Designing a minibinder against a LysR family transcriptional regulator

The target was a LysR family transcriptional regulator from Actinomycetes.

Target sequence: MELQQLRYAVAIAEEQSFTRAAERCFVVQSALSRQIKSLEGELGVRLFARTSRKVEATPAGEAFVEQARLCLRAAERAKVAAAAAHGEIRGSLTIGVDC

Starting binder sequence: GPEEEVRRKEEEIERRLKELGLESQVLIYQYKAKGRLRHDVDVFYFFGKDKKDYREDVREIIKVVREVVPKARLWIHILFQ

In silico complex, binder last:
């Protein structure tokens, strides 16, 4: 499972279109579709279903995308953590604030 | 585009915090969920060696973020140097 596959899944869920998701991700639609099929094969579940008019996430797809967003955000946090450690950080504290 | 708007908001928060003496790096994750545009915000606050207490700083960070991104989910990462 690759981070780019998570980006594709999130894009499809938000765009409700393989074509628009591919455009957003700067890849051809067939490449994005193959990566999603590979991901679904690895997971053993369908993440998306197509109707005649749009693409929808399945219940498994909705749950996966929610976790995929968290994973992608953690990857971005990792970049900042590496830069901070280079600056000799001695400790940290994280405070969550809901609005 | 949307990525430039996000970068502009990150820079605005960083700038306003710097004006308050609060050195930071800001990440905004913008996404769509259930037809609504959402923002998750991480503020990495580089806590100065000459400071004793971060609690007032946390209050200031929350205030600035809410003015730029009113309905964000916010995480403040206080990095002790």
């Amino acid at each position: 499972m690759e981070l780019q596959q998570l980006r594709y899944a999130v894009a499809i869920a938000e765009e409700q279109s393989f074509t628009r998701a591919a455009e957003r991700c700067f890849v051809v639609q067939s490449a994005l579709s193959r990566q999603i099929k590979s991901l679904e094969g690895e997971l053993g579940v369908r993440l998306f279903a197509r109707t005649s008019r749009k693409v929808e996430a399945t219940p498994a797809g909705e749950a996966f995308v929610e976790q995929a967003r968290l994973c992608l955000r953690a990857a971005e946090r990792a970049k900042v953590a590496a830069a901070a450690a280079h600056g000799e950080i001695r400790g940290s504290l994280t405070i969550g604030v809901d609005c | 585009g949307p990525e430039e708007e996000v970068r502009r908001k990150e820079e605005e928060i960083e700038r306003r915090l710097k004006e308050l003496g609060l050195e930071s790096q800001v990440l905004i994750y913008q996404y769509k969920a259930k037809g609504r545009l959402r923002h998750d915000v991480d503020v990495f606050y580089f806590f100065g060696k000459d400071k004793k207490d971060y609690r007032e700083d946390v209050r200031e960070i929350i205030k600035v973020v809410r003015e730029v991104v009113p309905k964000a989910r916010l995480w403040i990462h206080i990095l002790f140097q």

All structures and binding effects were predicted computationally rather than measured.

The first design changed the binder's C-terminal loop residue, Q81E. This variant was predicted to bind about as well as the starting sequence. Neither could be placed reliably on the target, so no contacts showed what replacing an amide with a negative charge had done. The starting sequence remained the template, the best design so far and the basis for the next change.

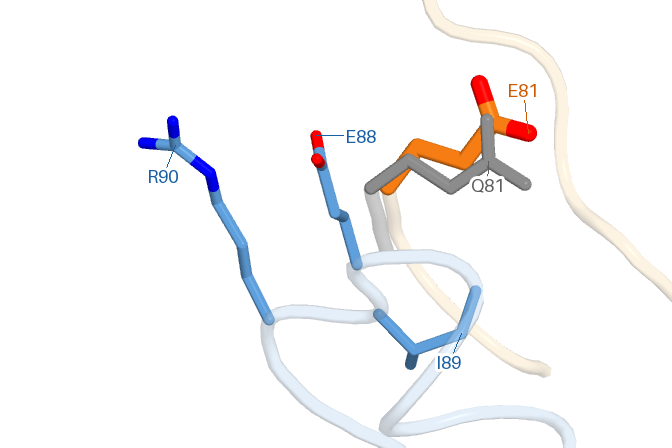
Q81E is shown near target E88, I89 and R90, with the old side chain gray, the new one orange and target residues blue. Each close-up shows one of several predicted models, with close polar atoms joined by dashes; the text counts only contacts that most of the models share.

In the K18E variant, predicted recognition of the target was roughly equal to the template's. This reversed a charge in the binder's first helix, but the binder still had no well-defined position on the target. The change was dropped.

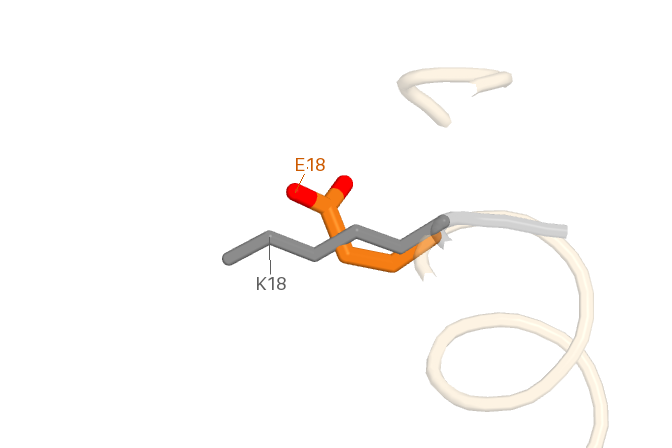
K18E is shown, with no target residue near enough to draw.

E11K in the first helix and L27Q in the first strand together likely favored complex formation. A credible bound arrangement now emerged, in which binder Q27 grazed target E76 and V80 while binder K11 made no consistent contact. Glutamine may have suited a partly polar interface edge better than leucine, but the two changes were not separated. This design became the template.

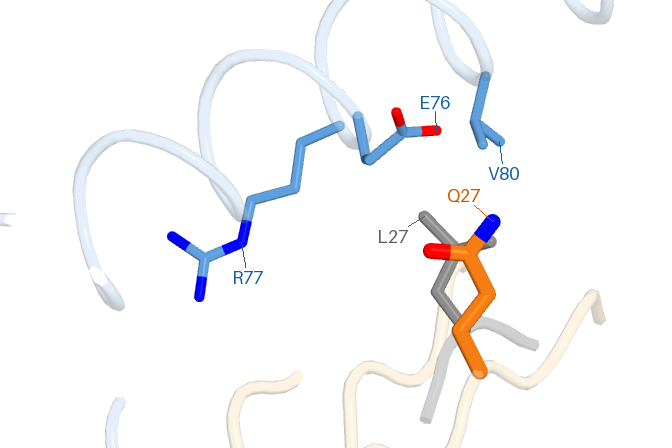
L27Q is shown with target E76, R77 and V80.

For Y29D in the first strand, combined with K49D in a loop, the computed consequence was worse binding. Binder Y29 had rested against target R73, whereas binder K49 had no regular partner. With both aspartates, the binder's placement became uncertain. Losing the tyrosine ring, a good surface for an arginine to lie against, was a plausible cause, though K49D could have contributed. Neither change was kept.

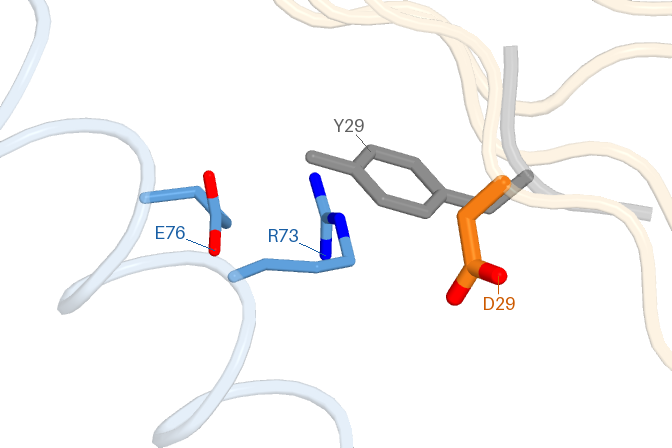
Y29D is shown with target R73 and E76.

K32R in the first strand and F44L in the second were expected to strengthen the complex greatly. Binder R32, like the lysine before it, only brushed target E14 and R69. Binder F44 had lain against target R77 and V80, whereas L44 met V80 and A81, and binder W75 lost its contact with target T94. The smaller, branched leucine may have fitted this hydrophobic patch of helix better, although the gain belonged to the pair. Both changes entered the template.

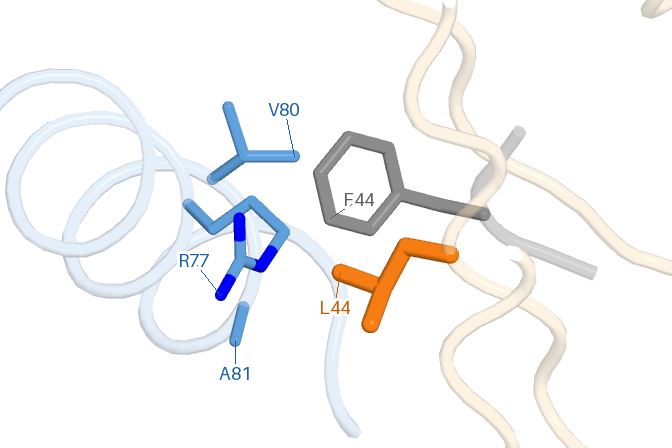
F44L is shown with target R77, V80 and A81.

When H77M in the third strand was modeled, the complex was strongly destabilized. Binder H77 had packed against target R77 and T94 and hydrogen-bonded to T94. Methionine kept only the R77 contact. Binder W75 gained target G96, but binder Q25, D42 and L44 lost packing against target V80, R77 and A81, respectively. The histidine's polar ring probably helped seat the sheet in a way methionine could not. The template kept H77.

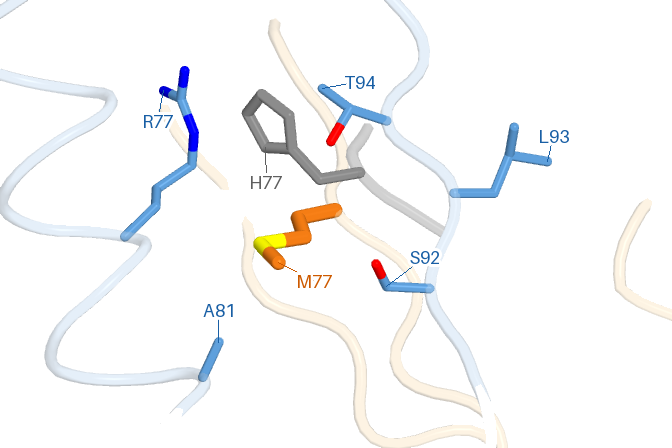
H77M is shown with target R77, A81, S92, L93 and T94.

For the Y31W variant, changed in the first strand, the interface was predicted to be weaker than the template's. Tyrosine and tryptophan both lay against target R69, so the contacts did not explain the loss. The larger ring found no new partner, and tyrosine was retained.

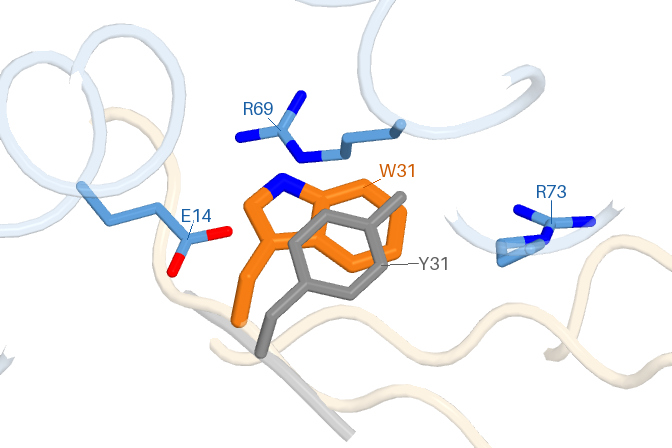
Y31W is shown with target E14, R69 and R73.

In the variant with F80R and Q81L, at the end of the third strand and just beyond it, modeled recognition was poorer than in the template. Binder F80 had covered target G91, S92 and L93. Arginine preserved the backbone hydrogen bonds to target R90 and G91 and packed against those residues, but it left S92 and L93 and put a positive charge beside R90. Binder position 81 traded packing against target I89 for a backbone hydrogen bond to R90. Binder I78 also lost packing against target L93, while binder H77 gained a hydrogen bond to target R77. Charge repulsion and reduced hydrophobic cover may have outweighed the new bonds. The pair was discarded.

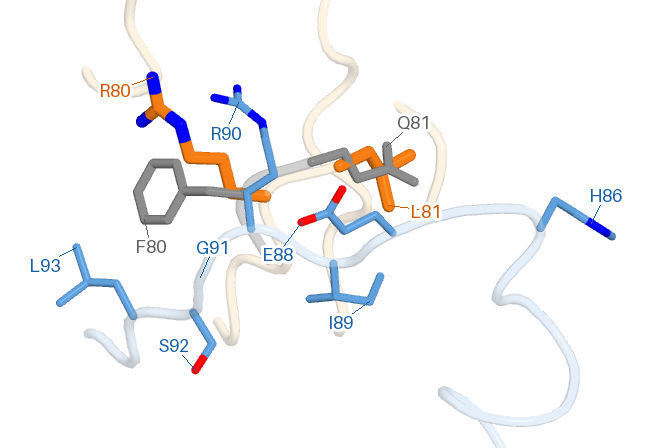
F80R and Q81L are shown with target residues including I89, R90, G91, S92 and L93.

R38K, in the second strand, likely favored complex formation. Neither arginine nor lysine engaged the target consistently, so any benefit appeared indirect. Around target R77, binder L44 gained packing and binder H77 a hydrogen bond, while binder D42 lost packing. This rearrangement may have helped, though the contacts did not show how lysine produced it. R38K joined the template.

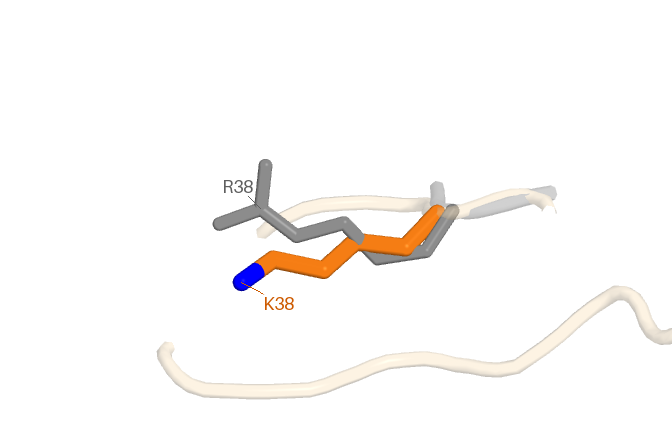
R38K is shown, with no target residue within drawing range.

With Y29E in the first strand, predicted binding worsened sharply. The contact between binder Y29 and target R73 gave way to a complex with no dependable arrangement. Glutamate can pair with arginine in principle, yet both designs with an acid at this position fared poorly. Because this change was made alone, it suggested that the aromatic surface mattered more than an opposite charge. Y29 stayed.

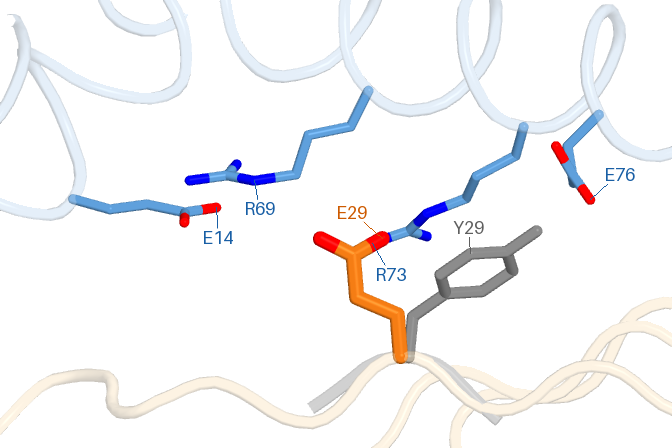
Y29E is laid onto the template's bound structure, with target E14, R69, R73 and E76.

F46Y, in the second strand, was expected to weaken the complex greatly. Binder F46 had sat against target A84 and A85, whereas tyrosine only skimmed A81 and A84. Binder Q25 lost target A84, and binder Q81 lost target I89. New salt bridges from binder D42 and R66 to target R73 and D98, respectively, did not compensate, nor did D42 packing against target R77. Alanine side chains offer a hydroxyl no hydrogen-bond partner, which probably made tyrosine a poor fit. The template kept F46.

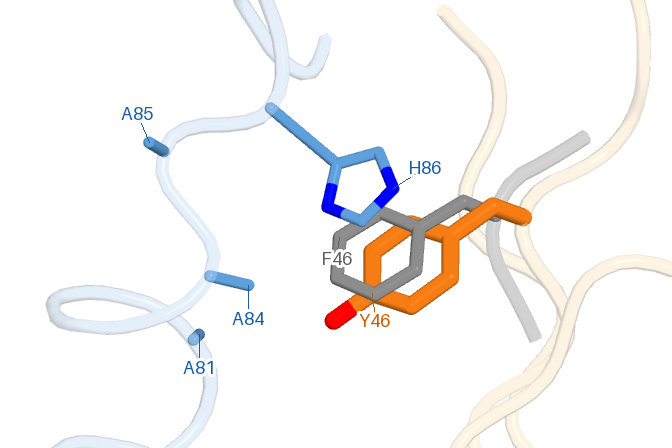
F46Y is shown with target A81, A84, A85 and H86.

When I78V in the third strand was modeled, the stability of the complex was essentially unaffected. Both residues made backbone hydrogen bonds with target L93, although binder Q25 and L44 lost packing against target A84 and R77, respectively. Valine and isoleucine are both beta-branched and suit strands, which probably preserved the pairing. With nothing gained, I78 remained.

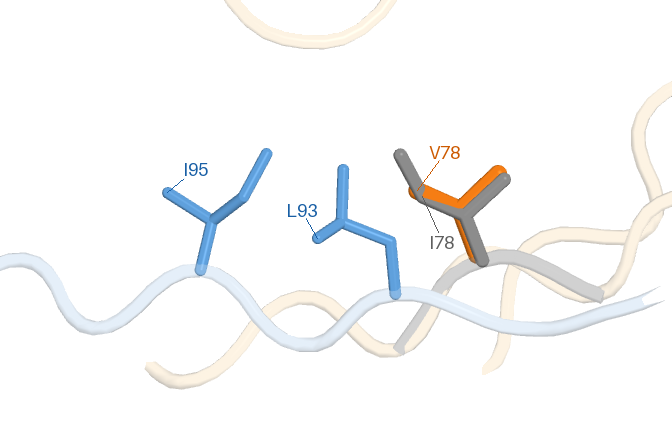
I78V is shown with target L93 and I95.

For the R66P variant, changed in the second helix, the computed interface bound far worse. Proline still touched target C99, as arginine had. Elsewhere, binder Q25, L44 and F46 lost target A84, A81 and A85, respectively. Binder A72 gained a backbone hydrogen bond with target C99, and binder D42 gained a salt bridge to target R73 and packing against R77. Proline lacks the backbone NH that a helix needs, so it may have distorted the helix and shifted the sheet. The change was rejected.

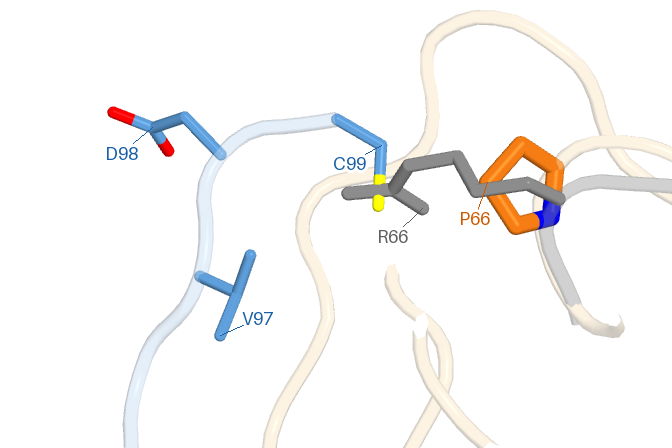
R66P is shown with target V97, D98 and C99.

In the variant carrying L74W and I76D, both in the third strand, predicted recognition was far poorer than in the template. Binder L74 and I76 had paired through their backbones with target V97 and I95, and L74 had also packed against V97. Afterward, the binder could not be positioned with confidence. A bulky ring and a charged residue ill suited to strands probably disrupted this pairing, though their separate shares were unknown. Neither was carried forward.

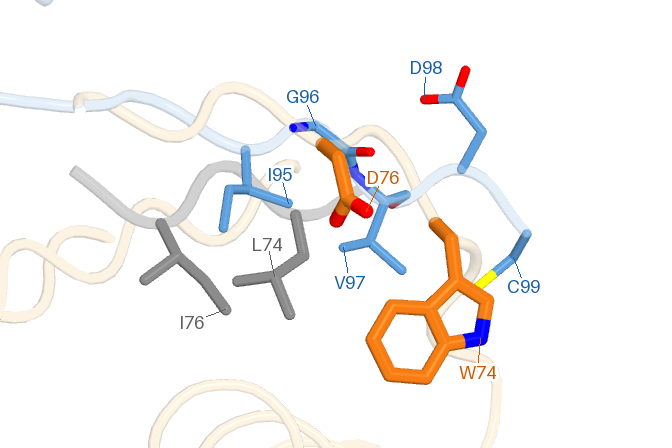
L74W and I76D are laid onto the template's bound structure, with target I95 through C99.

D40F and L44W, both in the second strand, likely disfavored complex formation by a wide margin. Binder F40 spread across target R69, L70 and R73 but gave up the aspartate's salt bridge to R73. Binder W44 kept target R77 and V80 but lost A81. Binder Q25 also left target V80 and A84, and binder F46 left A85. Bonds gained between binder D42 and target R73, and between binder A72 and target C99, did not make up the difference. The added bulk may have lifted the sheet off the target's small side chains. The template was unchanged.

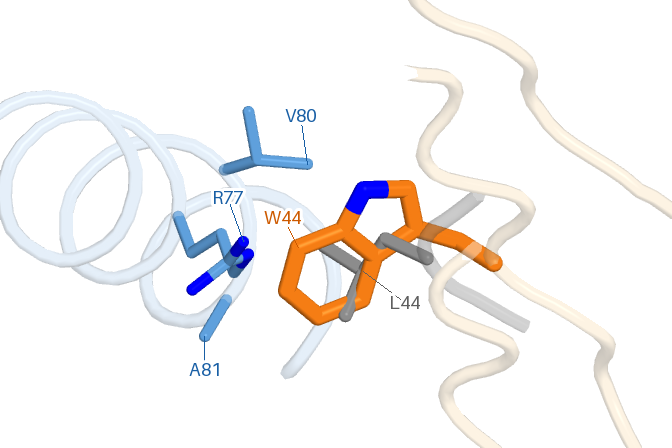
L44W is shown with target R77, V80 and A81.

For L44H in the second strand with I78V in the third, the predicted consequence was much worse binding. Binder V78 maintained the backbone pairing with target L93, but binder H44 touched only target V80, losing R77 and A81. Binder Q25 lost target V80 and A84, and binder K34 its salt bridge to target E62, while binder Y31 gained target E14. Since I78V alone had been about neutral, L44H was the probable cause, perhaps because a polar ring matched this nonpolar patch poorly. Both changes were dropped.

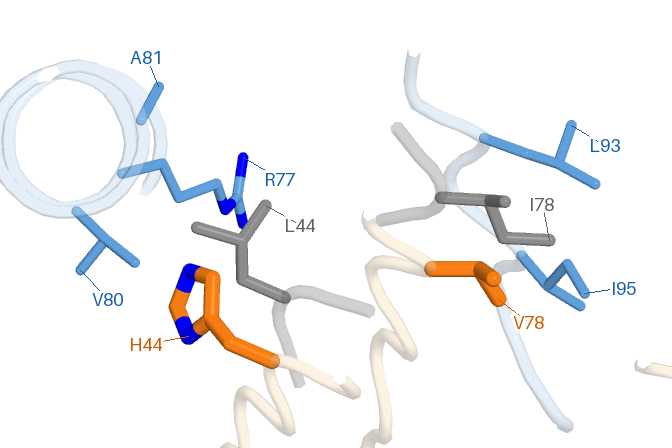
L44H and I78V are shown with target R77, V80, A81, L93 and I95.

The best design overall carried E11K, L27Q, K32R, R38K and F44L. It had a confidently modeled interface and was predicted to bind far better than the start.

Final binder sequence: GPEEEVRRKEKEIERRLKELGLESQVQIYQYRAKGRLKHDVDVLYFFGKDKKDYREDVREIIKVVREVVPKARLWIHILFQ

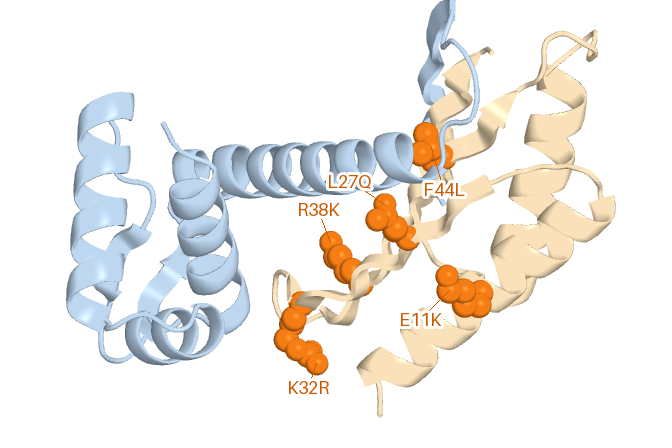
The whole final complex is shown with the target pale blue, the binder pale orange and side chains differing from the start as orange spheres.

The predictions favored a binder that paired with the target's strand and covered the neighboring helix. Binder L74, I76, I78 and F80 supplied backbone pairing along target R90 to V97, with hydrophobic, strand-compatible side chains preferred and valine tolerated at 78. Binder Y54, V58, I62 and R66 lined the same stretch through target C99, while binder H77 hydrogen-bonded to both target T94 and R77.

Against target V80, A81, A84 and A85, the predictions favored nonpolar binder L44 and F46, flanked by Q25. Of the residues tried at 44, only leucine reached A81. Along the charged part of the helix, they favored binder Y29 and Y31 against target R73 and R69, and salt bridges from binder K34, D40 and D42 to target E62, R73 and R77, respectively. Lysine was preferred to arginine at binder position 38, despite having no steady contact.

The predictions argued against an acid at binder position 29, tryptophan at 31, histidine at 44, tyrosine at 46, proline at 66 and methionine at 77. On the evidence of paired changes only, they also discouraged large rings at 40, 44 and 74, and charges at 76 and 80.